User: A tryptophan flanked by leucines sits on a strand of my target, a DUF5659 domain-containing protein from the Microgenomates group. What does this surface want from a nanobody?

Target: MDKQYKTKDIFEAAWIYSQNIPLLWLEPDGRYFWFVFENKSIVEPLASQYWSQKAEGNIKQFVNSLKTLKDLIFSQKGEWRENSK

Starting nanobody: DVQLVESGGGLVQAGGSLRLSCAASGFTFSNDSMYWGRQAPGKGREWVSGIRLSTGVIAYAKSVKGRFTISRDNAKNTLYLQMNNLKPEDTALYYCARLRYGRRLILYWGQGTQVTVSS

The predicted pose of the binder on its target:
């Protein structure tokens, strides 16, 4: 499947990322970023688990995923300047 | 070190075409994602098109779908953006970017190449 799944919700994105789904890229949308994941058919059940309050998994793995995504957003704002030097 | 060098920009009349190149060095195309973005004067950055190198998954912004085509040449370690039916609103500094997976997710981008579309 080559369709993508997008979300602006960093907590949903962290849940998906914690399940070893690759993040494709961040898409800027004004002040927000869309977190874009490959393979919508695999991601949609995971997203449904999250929103229906049925997601279960390793808490530390989720927290680490959340920190990783927050660090990525921070890095994107500063990193273009470093690469441009 | 990772370097991304864009080229192929220039001045073109509306309706024309350009092909942008992004020569990548310092890494082998693997599980990275790459994309093209652009920034017009007085506007924020706009994501244009992206590709996941390991799977070939591709997406386009609505404003360019059907007119632009992203592609790559793994042997040359180069990403391309074919831009057809160019419009004045496509005028911008175009840059390529790399999202690297590893201990941290890291975003790199180049200096950009200017595309100017005249009426």
């Amino acid at each position: 499947m080559d369709k993508q799944y997008k979300t602006k919700d960093i907590f949903e994105a962290a849940w998906i990322y914690s399940q070893n789904i690759p993040l494709l890229w961040l898409e800027p949308d004004g002040r927000y970023f869309w977190f874009v994941f490959e393979n919508k058919s695999i991601v949609e059940p995971l997203a449904s688990q999250y929103w229906s309050q049925k997601a279960e998994g390793n808490i530390k793995q989720f927290v680490n995923s959340l920190k990783t995504l927050k660090d990525l957003i921070f890095s994107q704002k500063g990193e273009w300047r470093e690469n441009s030097k | 070190d990772v370097q991304l060098v864009e080229s192929g920009g220039g001045l073109v009349q509306a309706g024309g075409s350009l092909r942008l190149s992004c020569a990548a060095s310092g890494f082998t195309f693997s599980n990275d994602s790459m994309y093209w973005g652009r920034q017009a004067p007085g506007k924020g950055r706009e994501w244009v098109s992206g590709i996941r190198l390991s799977t070939g998954v591709i997406a386009y912004a609505k404003s360019v779908k059907g007119r632009f085509t992203i592609s790559r040449d793994n042997a040359k370690n180069t990403l391309y953006l074919q831009m057809n039916n160019l419009k004045p609103e496509d005028t911008a500094l175009y840059y390529c970017a790399r999202l690297r997976y590893g201990r941290r997710l890291i975003l790199y981008w180049g200096q950009g190449t200017q595309v100017t579309v005249s009426s």

Expert: That residue, Trp25, offers a broad ring for nonpolar side chains to rest against. Every structure and outcome here is computed, and none is measured. Numbering runs sequentially along each chain, without an antibody scheme. The starting nanobody is the current lead, and it has no reliable predicted position on the target.

User: After Gly50Trp in CDR2 and Tyr108Gln in CDR3, does binding go down?

Expert: Yes, predicted binding goes down. The mutant adds a bulky ring in one loop and removes one from another, but neither design docks convincingly, so contacts cannot explain the drop.

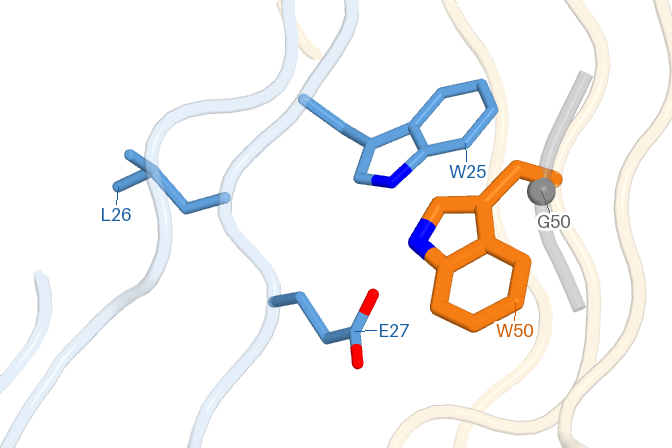
Gly50Trp is shown near target Trp25, Leu26 and Glu27, with the old residue gray, the new one orange and target residues blue. Dashes in these pictures mark polar contacts in a single prediction; the discussion ignores those that don't recur across predictions.

User: Does the mutant with Ala59Leu in CDR2 and Tyr101Phe in CDR3 lose affinity?

Expert: Yes, it is predicted to lose affinity. Both swaps make the loops more hydrophobic, yet the nanobody's placement remains uncertain.

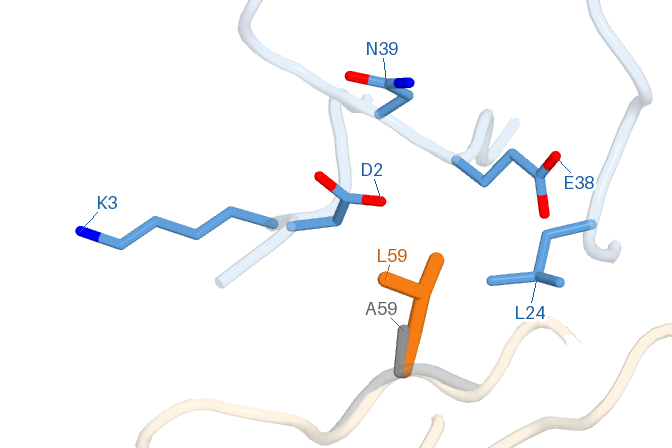
Ala59Leu is shown near target Lys3, Leu24 and Glu38, with the old binder laid onto the new pose.

User: Assess whether Arg104Gly with Leu107Tyr, both in CDR3, is likely to gain or lose affinity.

Expert: Likely neither; predicted affinity holds. Removing a positive charge and adding an aromatic ring produces no dependable interface, and neither swap is kept.

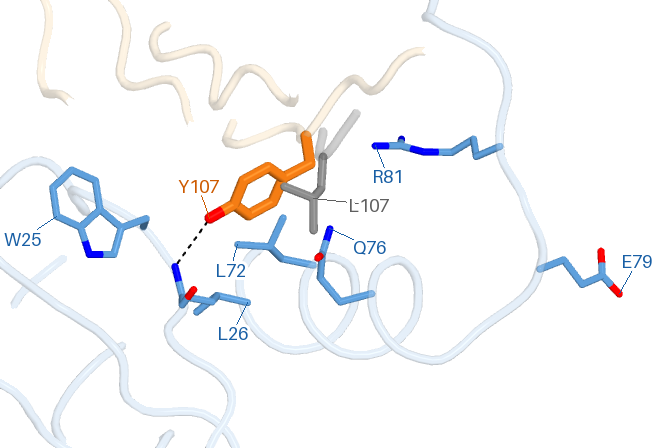
Leu107Tyr is shown with target Leu26, Leu72 and Gln76.

User: Does Gly50Ile with Ile51Arg, both in CDR2, outperform the current lead?

Expert: No, it is predicted to underperform. Isoleucine at this point in a nanobody usually faces the core, where arginine would fit poorly, though there are no trustworthy contacts to point to a cause.

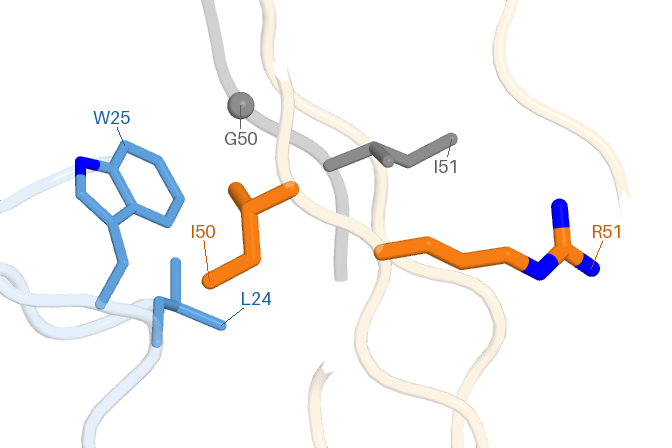
Gly50Ile and Ile51Arg are shown with target Leu24 and Trp25.

User: With Ser33Met in CDR1 and Ala59Ser in CDR2, does binding fall?

Expert: Yes, computed binding falls. One side chain becomes longer and greasier, the other more polar, and with the docking unresolved neither can be singled out.

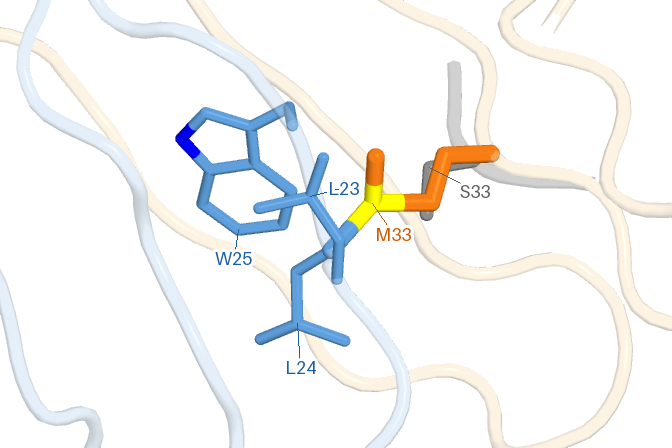
Ser33Met is shown beside target Leu23, Leu24 and Trp25.

User: Does the mutant carrying Ser33Gly and Leu107Asp lose affinity?

Expert: Yes, a loss is predicted. Glycine may loosen CDR1, and aspartate puts a charge in place of a hydrophobic CDR3 residue, but the modelled complex is too uncertain to support either explanation.

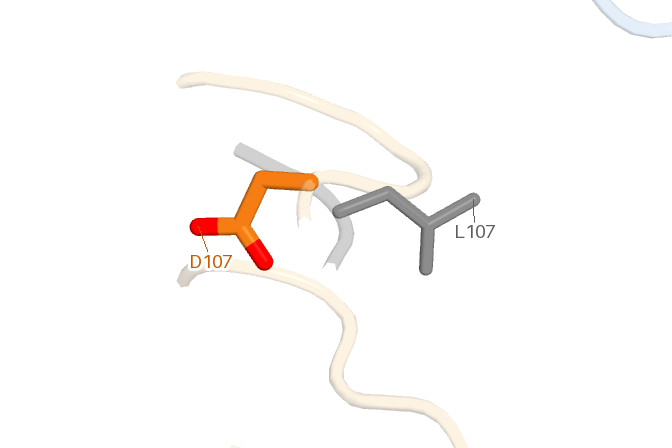
Leu107Asp is shown with the old binder laid onto the new pose and no target residue close enough to draw.

User: Is Thr55Lys with Val57Arg, both in CDR2, likely to gain or lose affinity?

Expert: It is likely to lose affinity, by the prediction. The added positive charges yield no well-defined contacts to interpret, and the starting nanobody remains the current lead.

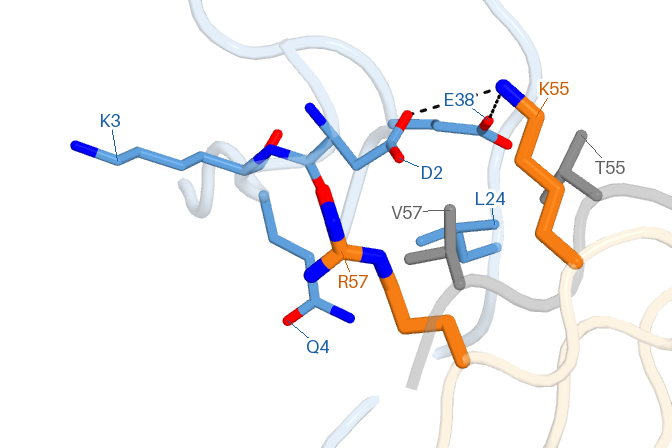
Thr55Lys and Val57Arg are shown near target Asp2, Gln4, Leu24 and Glu38.

User: Does Val57Tyr with Leu107Tyr outperform the current lead?

Expert: Neither old residue has contacts that can be trusted. Yes, the mutant is predicted to outperform it, and becomes the current lead with both swaps.

The nanobody now has a defined position. Its Tyr57 lies against target Met1, Leu24, Trp25 and Glu38 and hydrogen bonds to target Gln4. Its Tyr107 hydrogen bonds to the backbone of target Leu26 and rests against target Leu26, Leu72 and Gln76. Tyrosine plausibly suits both spots because the ring covers nonpolar surface while the hydroxyl can reach a polar partner. Neither swap earns sole credit, and Leu107Tyr brings no gain when paired with Arg104Gly.

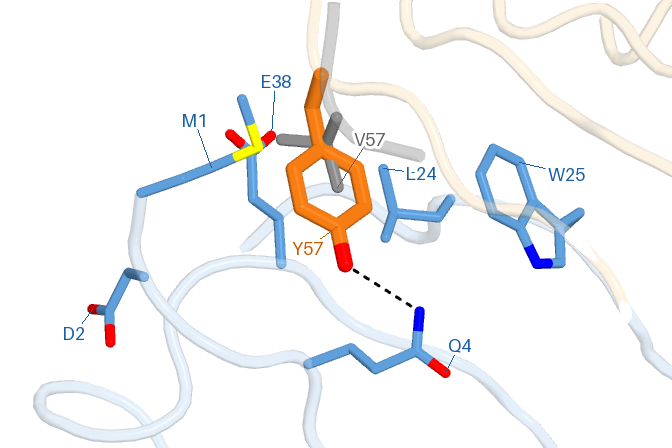
Val57Tyr is shown among target Met1, Gln4, Leu24, Trp25 and Glu38.

User: After Leu105Tyr in CDR3, does binding go down?

Expert: Binder Leu105 nestles against Tyr17, Thr68 and Leu72 on the target's helices. Yes, predicted binding goes down with tyrosine there. The nanobody loses its clear placement, which suggests that this patch accommodates a compact aliphatic side chain better than a longer ring with a polar tip.

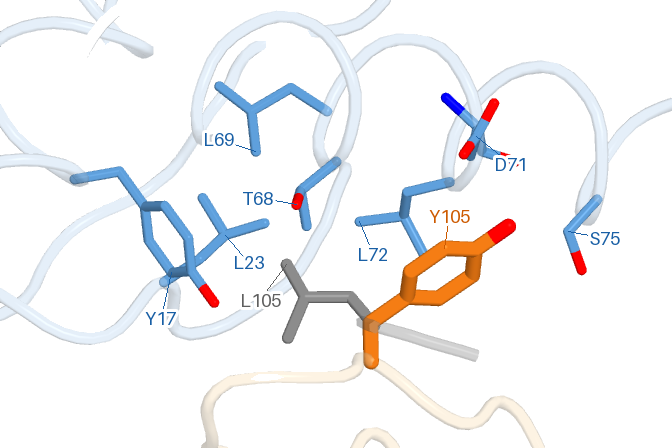
Leu105Tyr is shown with target Tyr17, Leu23, Thr68 and Leu72.

User: Does the mutant with Ser33Thr and Tyr101Arg lose affinity?

Expert: Binder Ser33 touches target Leu24 and hydrogen bonds to its backbone. Binder Tyr101 leans on target Pro22 and Leu23 and bonds to the latter's backbone. No, predicted affinity is preserved, and the current lead stays.

Both backbone bonds survive. Thr33 additionally reaches target Trp25, while Arg101 keeps its packing against target Pro22 only. Elsewhere, binder Arg45 leaves target Trp80 and binder Thr55 leaves target Glu38, so gains and losses may cancel.

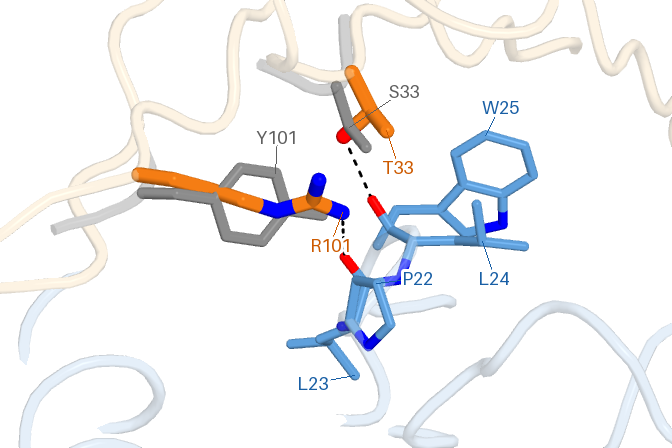
Ser33Thr and Tyr101Arg are shown along target Pro22, Leu23, Leu24 and Trp25.

User: Assess whether Leu105Trp with Tyr107Leu is likely to gain or lose affinity.

Expert: Binder Leu105 occupies the helical patch, and Tyr107 bridges target Leu26, Leu72 and Gln76. The mutant is expected to lose affinity. It no longer docks reliably, perhaps because tryptophan crowds the patch, as tyrosine may, while leucine at 107 lacks the ring and hydroxyl.

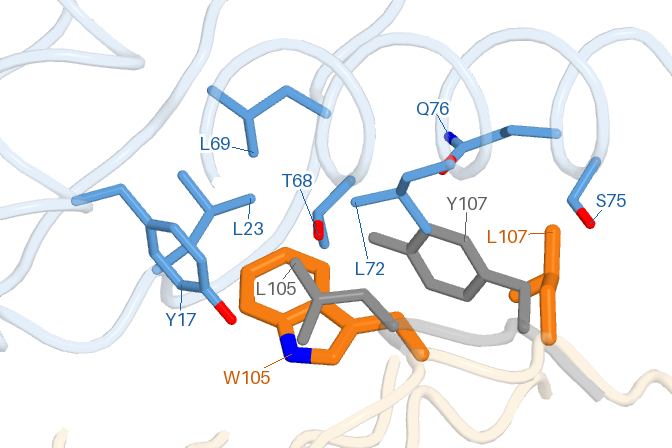
Leu105Trp and Tyr107Leu are shown with target Tyr17, Thr68, Leu72 and Gln76.

User: Does Arg52Glu in CDR2, together with Tyr101Arg, outperform the current lead?

Expert: Binder Arg52 contacts target Pro22 and Leu24, and Tyr101 contacts target Pro22 and Leu23. Yes, the mutant is predicted to outperform it, and both swaps pass into the current lead.

Glu52 touches only target Leu24, Arg101 retains target Pro22 and the bond to the Leu23 backbone, and binder Thr55 stops packing against target Glu38. These contacts do not explain the gain. Possibly Arg101 prefers an acidic neighbour at 52 to another arginine, but neither swap is tested alone.

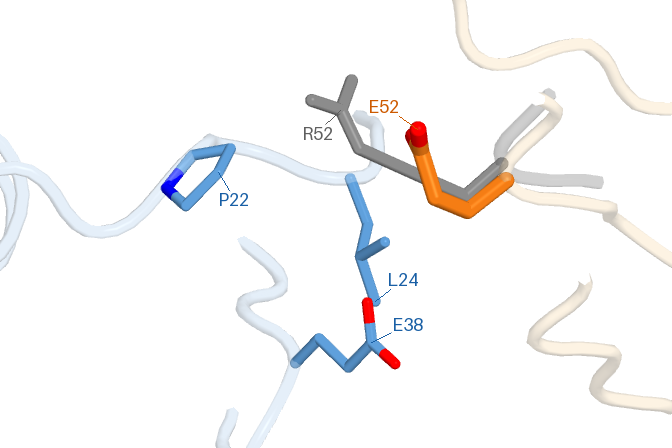
Arg52Glu is shown with target Pro22, Leu24 and Glu38.

User: After Glu52Ser plus Leu99Phe in CDR3, does binding drop?

Expert: Binder Glu52 rests on target Leu24, and Leu99 on target Leu23 and Leu72. Yes, modelled binding drops.

Ser52 only grazes target Leu24, Trp25 and Glu38. Phe99 adds contacts with target Leu24 and Trp25, but binder Tyr57 loses its bond to target Gln4, and binder Leu105 loses a contact with target Leu23. Although binder Thr55 regains target Glu38, the larger ring may be nudging better contacts out of place, or the missing charge may matter.

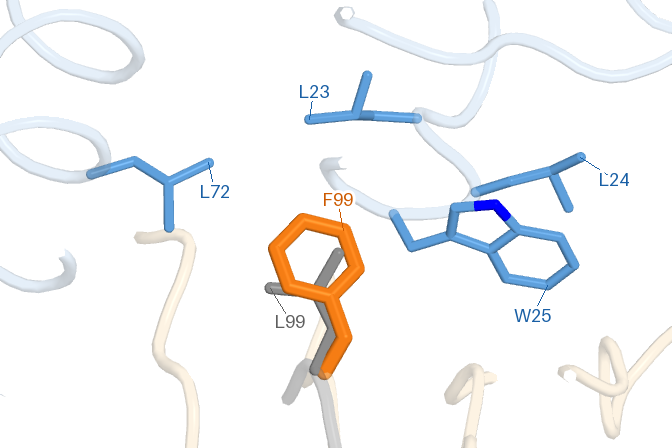
Leu99Phe is shown among target Leu23, Leu24, Trp25 and Leu72.

User: Does Ser33Thr on its own cost affinity?

Expert: In the current lead, Ser33 bonds to the backbone of target Leu24 and touches target Trp25. No, the mutant gains a great deal of predicted affinity and becomes the current lead.

Thr33 keeps the bond and packs against both residues. Framework Arg45 picks up target Pro28 and Phe33, while binder Leu99 and Arg101 give up packing on target Leu23 and Pro22, respectively. The extra methyl group probably fills a small gap and adjusts how the nanobody sits. Context seems to matter, since the same swap paired with Tyr101Arg gives no gain while binder Arg52 is present.

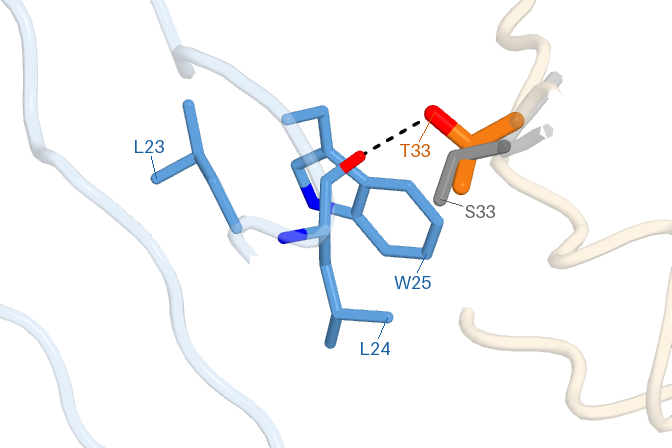
Ser33Thr is shown beside target Leu23, Leu24 and Trp25.

User: Is Gly50Leu with Leu105Gly likely to gain or lose affinity?

Expert: Binder Gly50 just brushes target Trp25, while Leu105 fits against target Tyr17, Leu23, Thr68 and Leu72. A large loss of affinity is predicted. No credible docking remains. Glycine presumably leaves the helical patch empty, and leucine at 50 may take up room that target Trp25 needs.

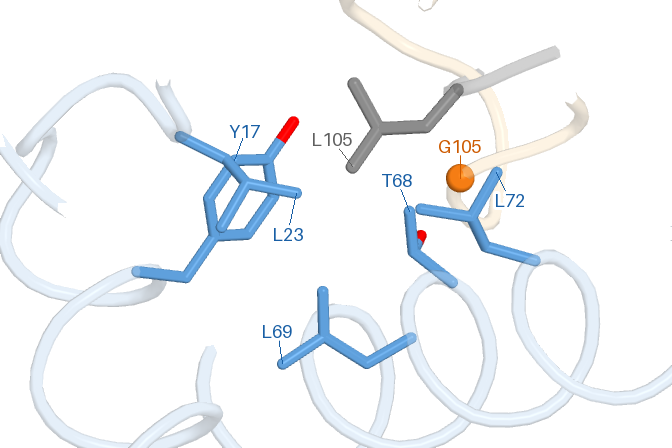
Leu105Gly is shown near target Tyr17, Leu23, Thr68 and Leu72, with the mutant laid onto the earlier design's pose.

User: Does Tyr57Ser with Arg101Leu outperform the current lead?

Expert: Binder Tyr57 bonds to target Gln4 and covers target Leu24 and Trp25, while Arg101 bonds to the backbone of target Leu23. No, the mutant is predicted to underperform by a wide margin. Its placement becomes uncertain, plausibly because serine lacks the ring's reach and leucine's side chain cannot donate a hydrogen bond.

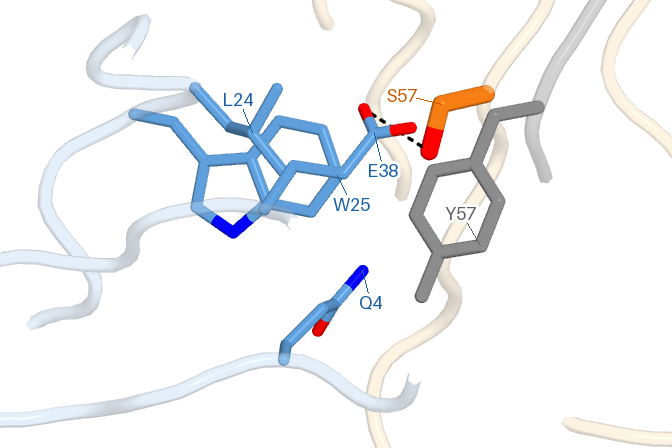
Tyr57Ser is shown with target Gln4, Leu24, Trp25 and Glu38.

User: Which design comes out best overall?

Expert: The one carrying Ser33Thr, Arg52Glu, Val57Tyr, Tyr101Arg and Leu107Tyr. It is predicted to bind far better than the start, with moderate confidence in its interface.

Final nanobody: DVQLVESGGGLVQAGGSLRLSCAASGFTFSNDTMYWGRQAPGKGREWVSGIELSTGYIAYAKSVKGRFTISRDNAKNTLYLQMNNLKPEDTALYYCARLRRGRRLIYYWGQGTQVTVSS

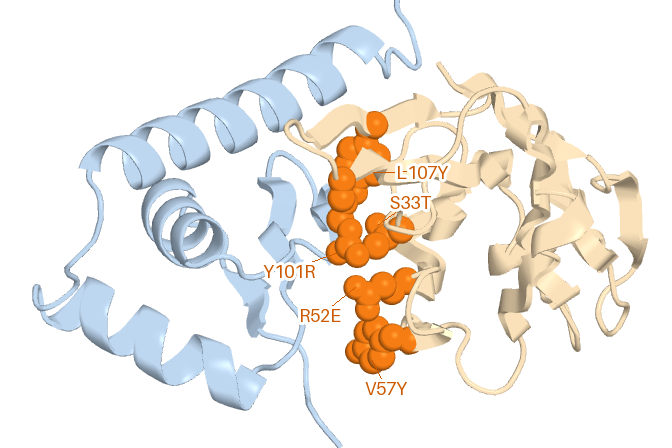
The whole final complex is shown with the target pale blue, the binder pale orange and the changed side chains as orange spheres.

User: So what does this target want from a binder?

Expert: The predictions favor covering target Leu24 and Trp25 while hydrogen bonding to the nearby backbone. On the binder, that means a small, branched threonine at 33, tyrosines at 57 and 107, a hydrogen bond donor at 101 and a compact leucine at 105 against the helices. Glu52 is favored in company with Arg101, despite lying near the like charge of target Glu38. Binder Tyr35, Trp47 and Ala59 also surround target Trp25, and framework Arg45, Tyr95 and Trp109 meet target Trp80.

The predictions disfavor tyrosine at binder position 105. On the weaker evidence of paired swaps, they also disfavor tryptophan or glycine there, bulk at 50 or 99, and giving up the tyrosine at 57 or 107.